The target is a DUF302 domain-containing protein from an unclassified bacterium. Its binding site spans a helix, the loop and strand that follow it, and the start of another helix.

Target sequence: MKTQKTLKISLLVLTLALAAGRAPVASAGTLVNRTVVSGSVPDVVDALSKMVAKNGMMVMGELHQGKVLEMTGLQVESESIFVGSPTMGKKLFSADPGVGLVVPVRINVFKDAEGRTVVSYIPPSKLLADYDNPMLNQAAGMLDDNLAKMTGMLH

Starting binder, an 87-residue minibinder: SEEEEQEEADEELMEQYKKVAAFAVDNEDSDEGEEEAEELAENFIKAAEKASEDAKEVIANALKNLMKLYKKDTLKYKLLKIAYKAV

Backbone model:
């Protein structure tokens, strides 16, 4: 009977549309920790670097990508520092030498589109999760806590 | 062992760096601070004398990055400079 098949097809399509309409929209993950901080990018980098030293860690490198990009005519305010310590590095590298992709941790300080100074990083535990190594979990969590503490002291 | 003794010496230099860095971040210039800075400098130099060249290179880089945050006419900068020269 053509009417029965047509009704079943229409009901199936309607059910799928209703189910799709009720499904939550997949949201973007909140992988990045961001903190808005008062001051210029250089002044915030200086304050952050002092907090790193105060917490017994080291600024091991700096990248002035904004200045590099000015050579192209692009005006961006963006600087990164690389933060770690020998003690934390020993724990992480002993568990997996591939952690050198994640540590020392890059922290980026930049002006956003609204002109606010933002301190940003990806928590090491989130990056290290892909290593699938439980020996990394506690050390990564401690590093997450230290980073949250250091960036929280800025605000 | 000789390797373990060297590791302990390098860890001691790292601990002395932490004390110097904390002083630099937290200290205001004062007479009491000057005496503390002299003691920190002495202890740091002793630790640096025992440390490996690799440990000294790591600490020198950390000190260089910290020194540039402070004015040269401060007690904290002078302490950091002494430590930097020792490594």

The binder's first and third helices face this site, which includes the target's Asp46, Lys50 and Lys54 on the helix, Met58 to Glu62 on the strand, and Pro86. All structures and outcomes here are computed predictions, and real binding may differ. Each variant mutates the incumbent, the best binder so far, and is compared with it.

## Variant 1

Predicted binding after Asp26Gln/Val58Ser/Asn61His/Asn65Ser deteriorates sharply. In the incumbent, Asp26 forms a salt bridge with target Lys54, Val58 rests against target Met58, and Asn61 and Asn65 hydrogen-bond to the target strand's backbone. The variant cannot be placed reliably, and no single mutation can be blamed.

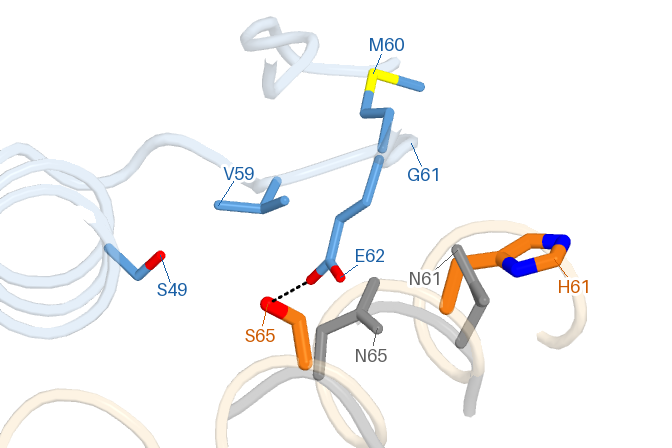
Asn65Ser and Asn61His near target Val59 to Glu62, with old side chains in gray, new ones in orange and target residues in blue. These views use one predicted model apiece and draw its polar contacts as dashes; the discussion ignores those that don't recur across predictions.

## Variant 2

Val58Arg likely disfavors complex formation strongly. Valine gives target Met58 a compact, nonpolar neighbor, whereas arginine leaves the complex without a dependable structure. A long, charged side chain probably suits this greasy contact poorly.

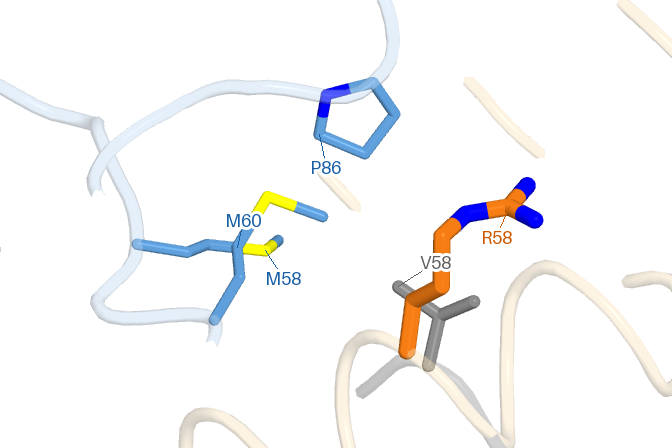
Val58Arg with target Met58, Met60 and Pro86.

## Variant 3

With Lys18Leu/Val25Glu/Asp26Gln/Leu69Glu, the incumbent is expected to remain by far the better binder. The original residues meet the target's Gly56 and its helix from Asp46 to Lys54, and the variant's position is uncertain. Glu69 might repel target Asp46, and Gln26 lacks the charge that paired with target Lys54, but neither effect is isolated.

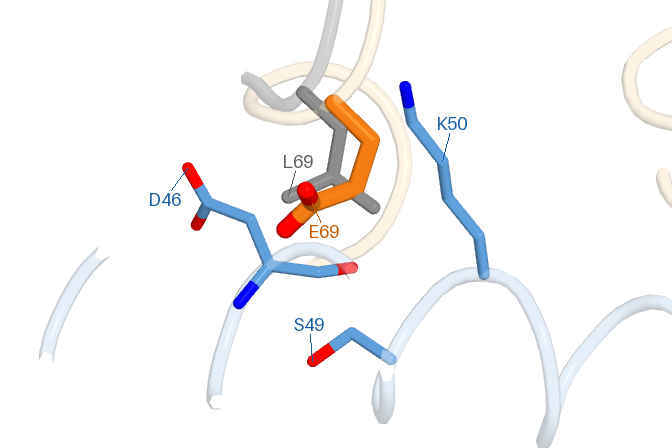
Leu69Glu with target Asp46, Ser49 and Lys50.

## Variant 4

Modelled binding with Met14Phe/Val58Lys/Ala62Glu/Asn65Ser worsens greatly. Binder Met14 lay against target Pro86, Val58 and Ala62 against target Met58, and Asn65 against target Val59. No trustworthy arrangement replaces these contacts. Putting charges around Met58 is one plausible cause among several.

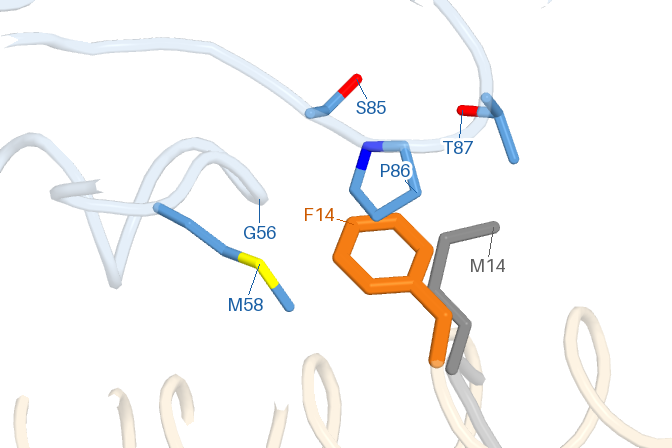
Met14Phe with target Gly56, Met58 and Ser85 to Thr87.

## Variant 5

Computed binding after Leu69Val improves, and this variant becomes the incumbent. At the end of the binder's third helix, leucine touched target Asp46, Ser49 and Lys50, while valine keeps only Asp46 and Lys50. Binder Lys18 also loses touch with target Gly56. The shorter side chain may fit more easily, though the contacts do not explain the gain.

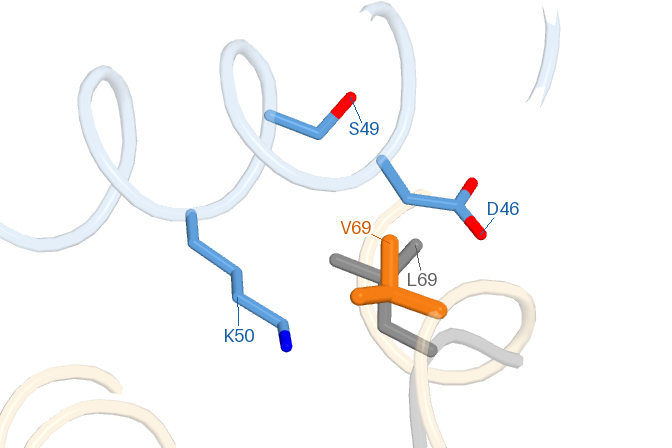
Leu69Val with target Asp46, Ser49 and Lys50.

## Variant 6

Asn61Gln likely disfavors complex formation. The binder's asparagine hydrogen-bonds to the backbone of target Met60. Glutamine carries the same amide on a longer stalk and only brushes target Val59 and Met60. The bond is lost, although that need not be the cause of the decline.

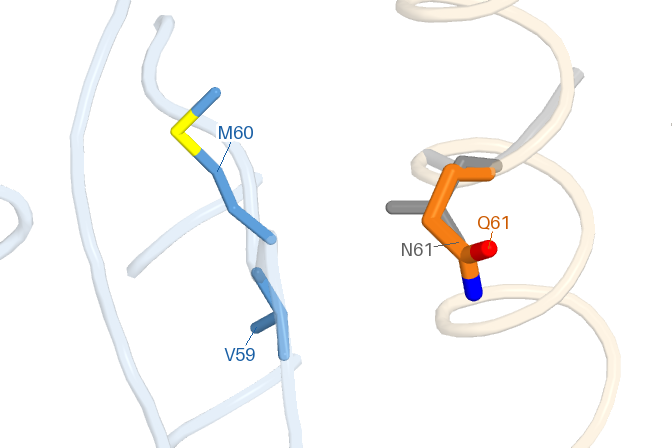
Asn61Gln with target Val59 and Met60.

## Variant 7

With Lys46Glu, the incumbent is expected to be roughly matched as a binder, so the mutation is not kept. This position in the binder's second helix has no lasting contact with the target in either form, which probably explains why reversing its charge matters little.

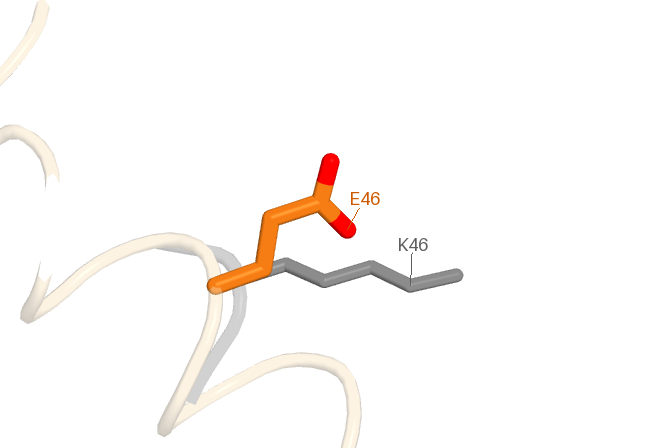
Lys46Glu, with no target residue close enough to draw.

## Variant 8

Predicted binding with Asn61Ala worsens. Alanine's methyl group cannot hydrogen-bond to the backbone of target Met60 and only grazes target Val59. Neither the longer amide nor this small nonpolar side chain matches asparagine beside the strand.

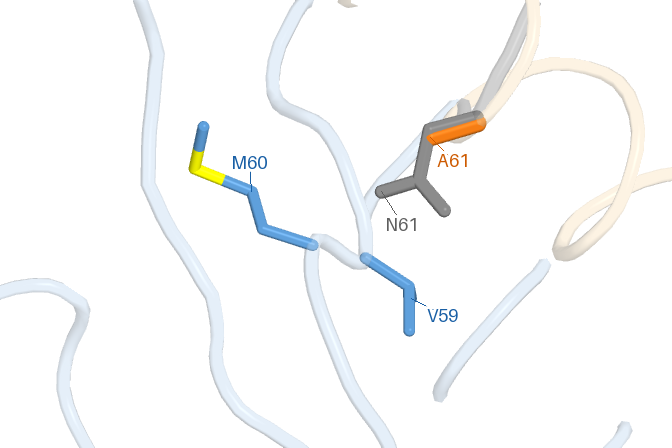
Asn61Ala with target Val59 and Met60.

## Variant 9

Modelled binding after Val69His remains comparable, and valine stays. Where valine touched target Asp46 and Lys50, histidine lies against Val45, Asp46 and Ser49, hydrogen-bonds to the latter two, and makes a backbone hydrogen bond with Lys50. Binder Lys68 also settles against target Glu62. The cost of stripping water from polar groups may offset the added bonds.

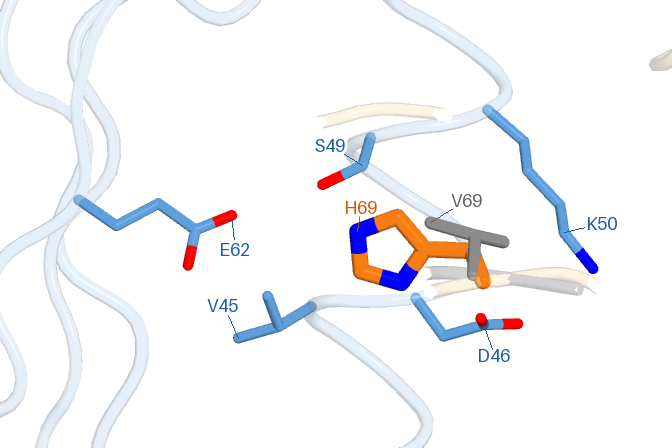
Val69His with target Val45, Asp46, Ser49, Lys50 and Glu62.

## Variant 10

Ala62Ser likely disfavors complex formation. Both residues touch target Met58 from the binder's third helix, so the contacts alone show no reason. Serine may fare worse because it adds a hydroxyl in a snug, nonpolar spot.

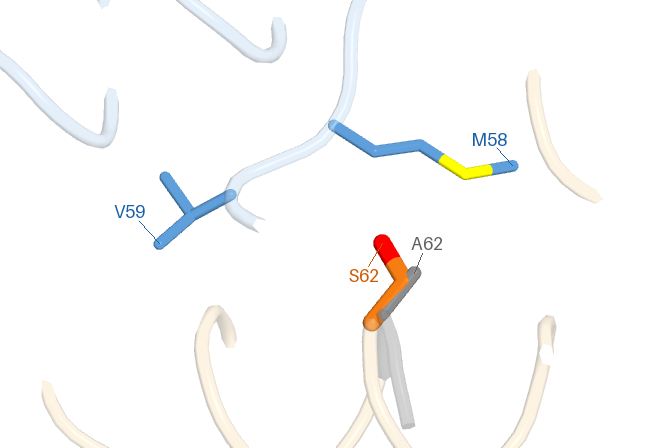
Ala62Ser with target Met58 and Val59.

## Variant 11

With Val25Ile, the incumbent is expected to remain much the better binder. Valine in the binder's first helix sits against target Lys50 and Lys54, while isoleucine touches Ala53 and Lys54 instead. So large an effect from one added carbon suggests a tight fit against the target helix.

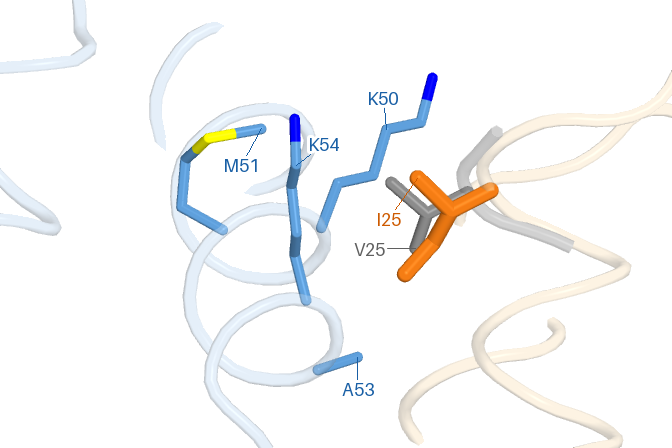
Val25Ile with target Lys50, Met51, Ala53 and Lys54.

## Variant 12

Computed binding with Tyr17Arg worsens sharply. The tyrosine ring in the binder's first helix covers target Met58, and with arginine no reliable complex emerges. Aromatic rings pair well with methionine, and a flexible, charged side chain is probably a poor substitute.

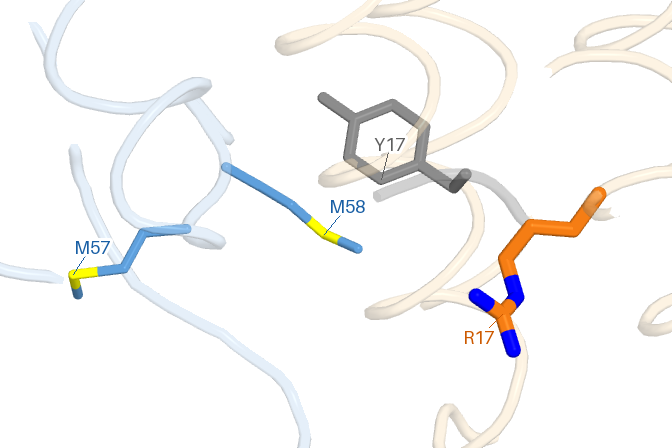
Tyr17Arg, laid onto the earlier design's pose, with target Met57 and Met58.

## Variant 13

Predicted binding after Met14Leu/Gly33Leu/Ile59Val/Tyr70Phe improves, and all four mutations pass into the new incumbent. Like the residues they replace, Leu14 touches target Pro86, Phe70 touches target Lys50, and Val59 skims target Met58. Binder loop position 33 still has no steady contact. The unchanged contacts do not explain the gain, and no one mutation can take the credit.

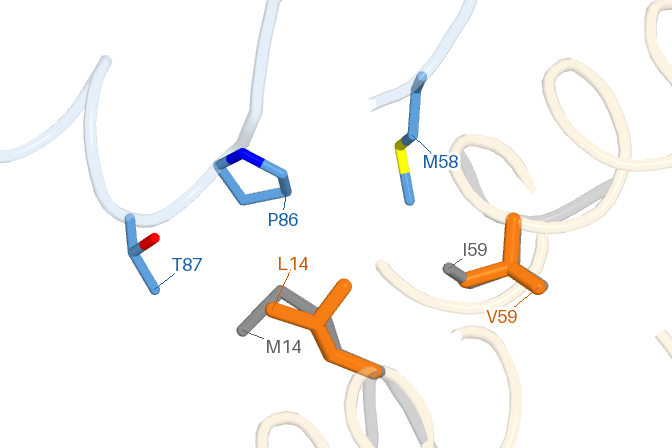
Met14Leu and Ile59Val with target Met58, Pro86 and Thr87.

## Variant 14

Lys76Met likely favors complex formation, and it joins the incumbent. Neither residue, in the binder's fourth helix, holds a contact with the target. Elsewhere, binder Glu28 gains a salt bridge with target Lys50, while binder Phe70 loses its contact with that lysine. The benefit may be indirect, through a small shift in how the binder sits.

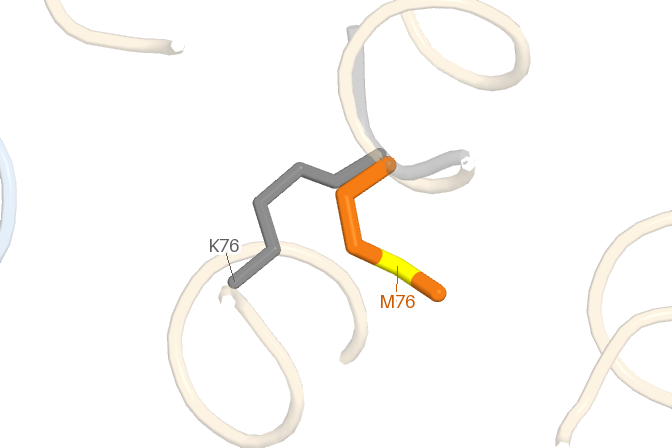
Lys76Met, with no target residue close enough to draw.

## Variant 15

With Asn61Gly, the incumbent is expected to be about matched as a binder, and asparagine stays. Glycine gives up the hydrogen bond to target Met60 and makes no steady contact of its own. That bond therefore seems dispensable, at least in this incumbent. The contacts do not explain why glycine is tolerated when glutamine and alanine, tried in an earlier incumbent, were not.

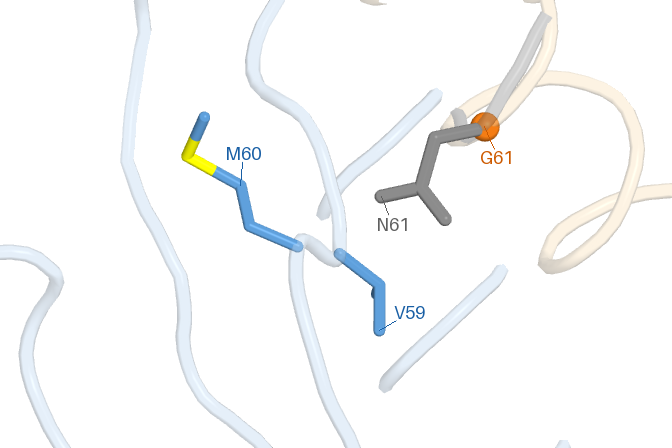
Asn61Gly with target Val59 and Met60.

## Variant 16

Modelled binding with Leu14Trp/Ala21Asp/Asp26Thr/Ala62Glu worsens greatly. The replaced residues met target Pro86, Ala53 (only lightly), Lys54 and Met58, respectively, and the variant has no well-defined placement. Added bulk, new charges at nonpolar contacts and the removal of a salt-bridge partner could each contribute.

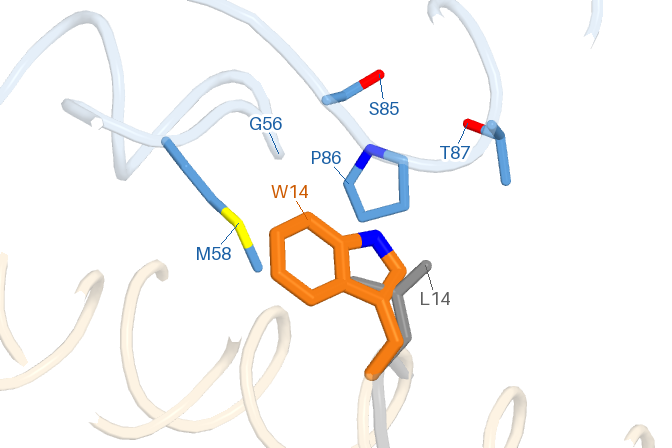
Leu14Trp, laid onto the earlier design's pose, with target Gly56, Met58 and Ser85 to Thr87.

## Variant 17

Computed binding after Ala62Ile deteriorates sharply. Isoleucine still touches target Met58, and binder Leu14 now reaches it too. However, binder Val58 loses that contact, and binder Asn61 loses its hydrogen bond to target Met60. The bulkier side chain probably props the third helix away from the strand.

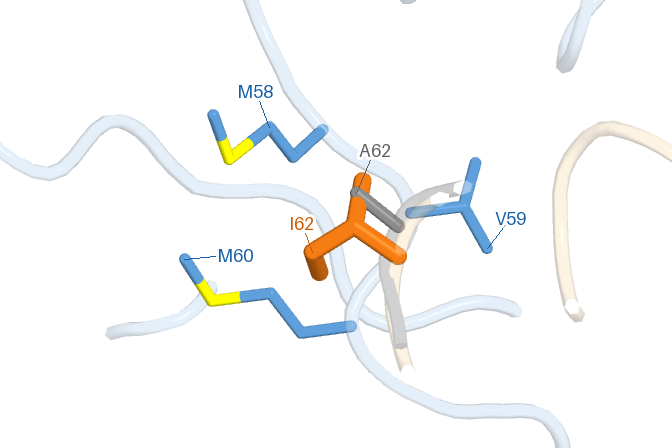
Ala62Ile with target Met58, Val59 and Met60.

## Final design

The best design overall is variant 14, which carries Met14Leu/Gly33Leu/Ile59Val/Leu69Val/Tyr70Phe/Lys76Met. It is predicted to bind far better than the starting binder, and its interface is modelled with confidence.

Final sequence: SEEEEQEEADEELLEQYKKVAAFAVDNEDSDELEEEAEELAENFIKAAEKASEDAKEVVANALKNLMKVFKKDTLMYKLLKIAYKAV

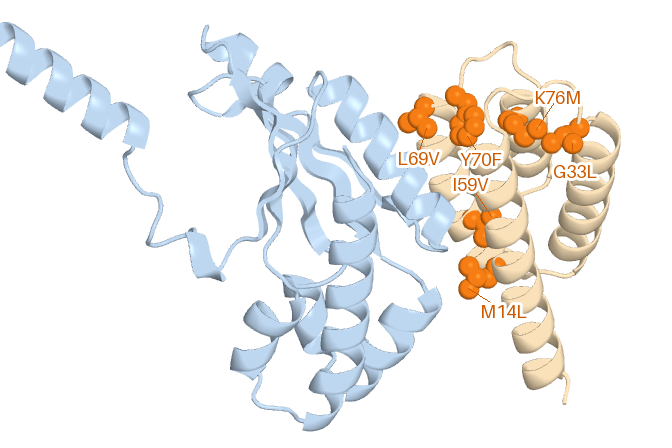
The whole final complex, with the target in pale blue, the binder in pale orange and side chains that differ from the start as orange spheres.

## What the target wants

The predictions favor a close-fitting, uncharged pocket around target Met58, built from an aromatic ring at binder position 17, valine at 58 and alanine at 62. They disfavor arginine at 17 or 58, and both serine and isoleucine at 62.

Against the target helix, they favor valine over isoleucine at binder position 25, and valine over leucine at 69, where histidine does about as well. Leu66 against target Ala53, Leu14 against target Pro86 and Lys18 against target Gly56 complete the packing, though none is tested alone. Methionine at 76 is favored despite lying outside the interface.

Along the target strand, the predictions favor asparagine or glycine at binder position 61 over glutamine or alanine. The final model also has binder Asn65 bonded to the backbone of target Val59, and pairs binder Asp26, Glu28 and Lys68 with target Lys54, Lys50 and Glu62, respectively. The individual worth of these polar contacts is unknown. The main things to avoid are charge beside target Met58 and extra bulk at binder positions 25 and 62.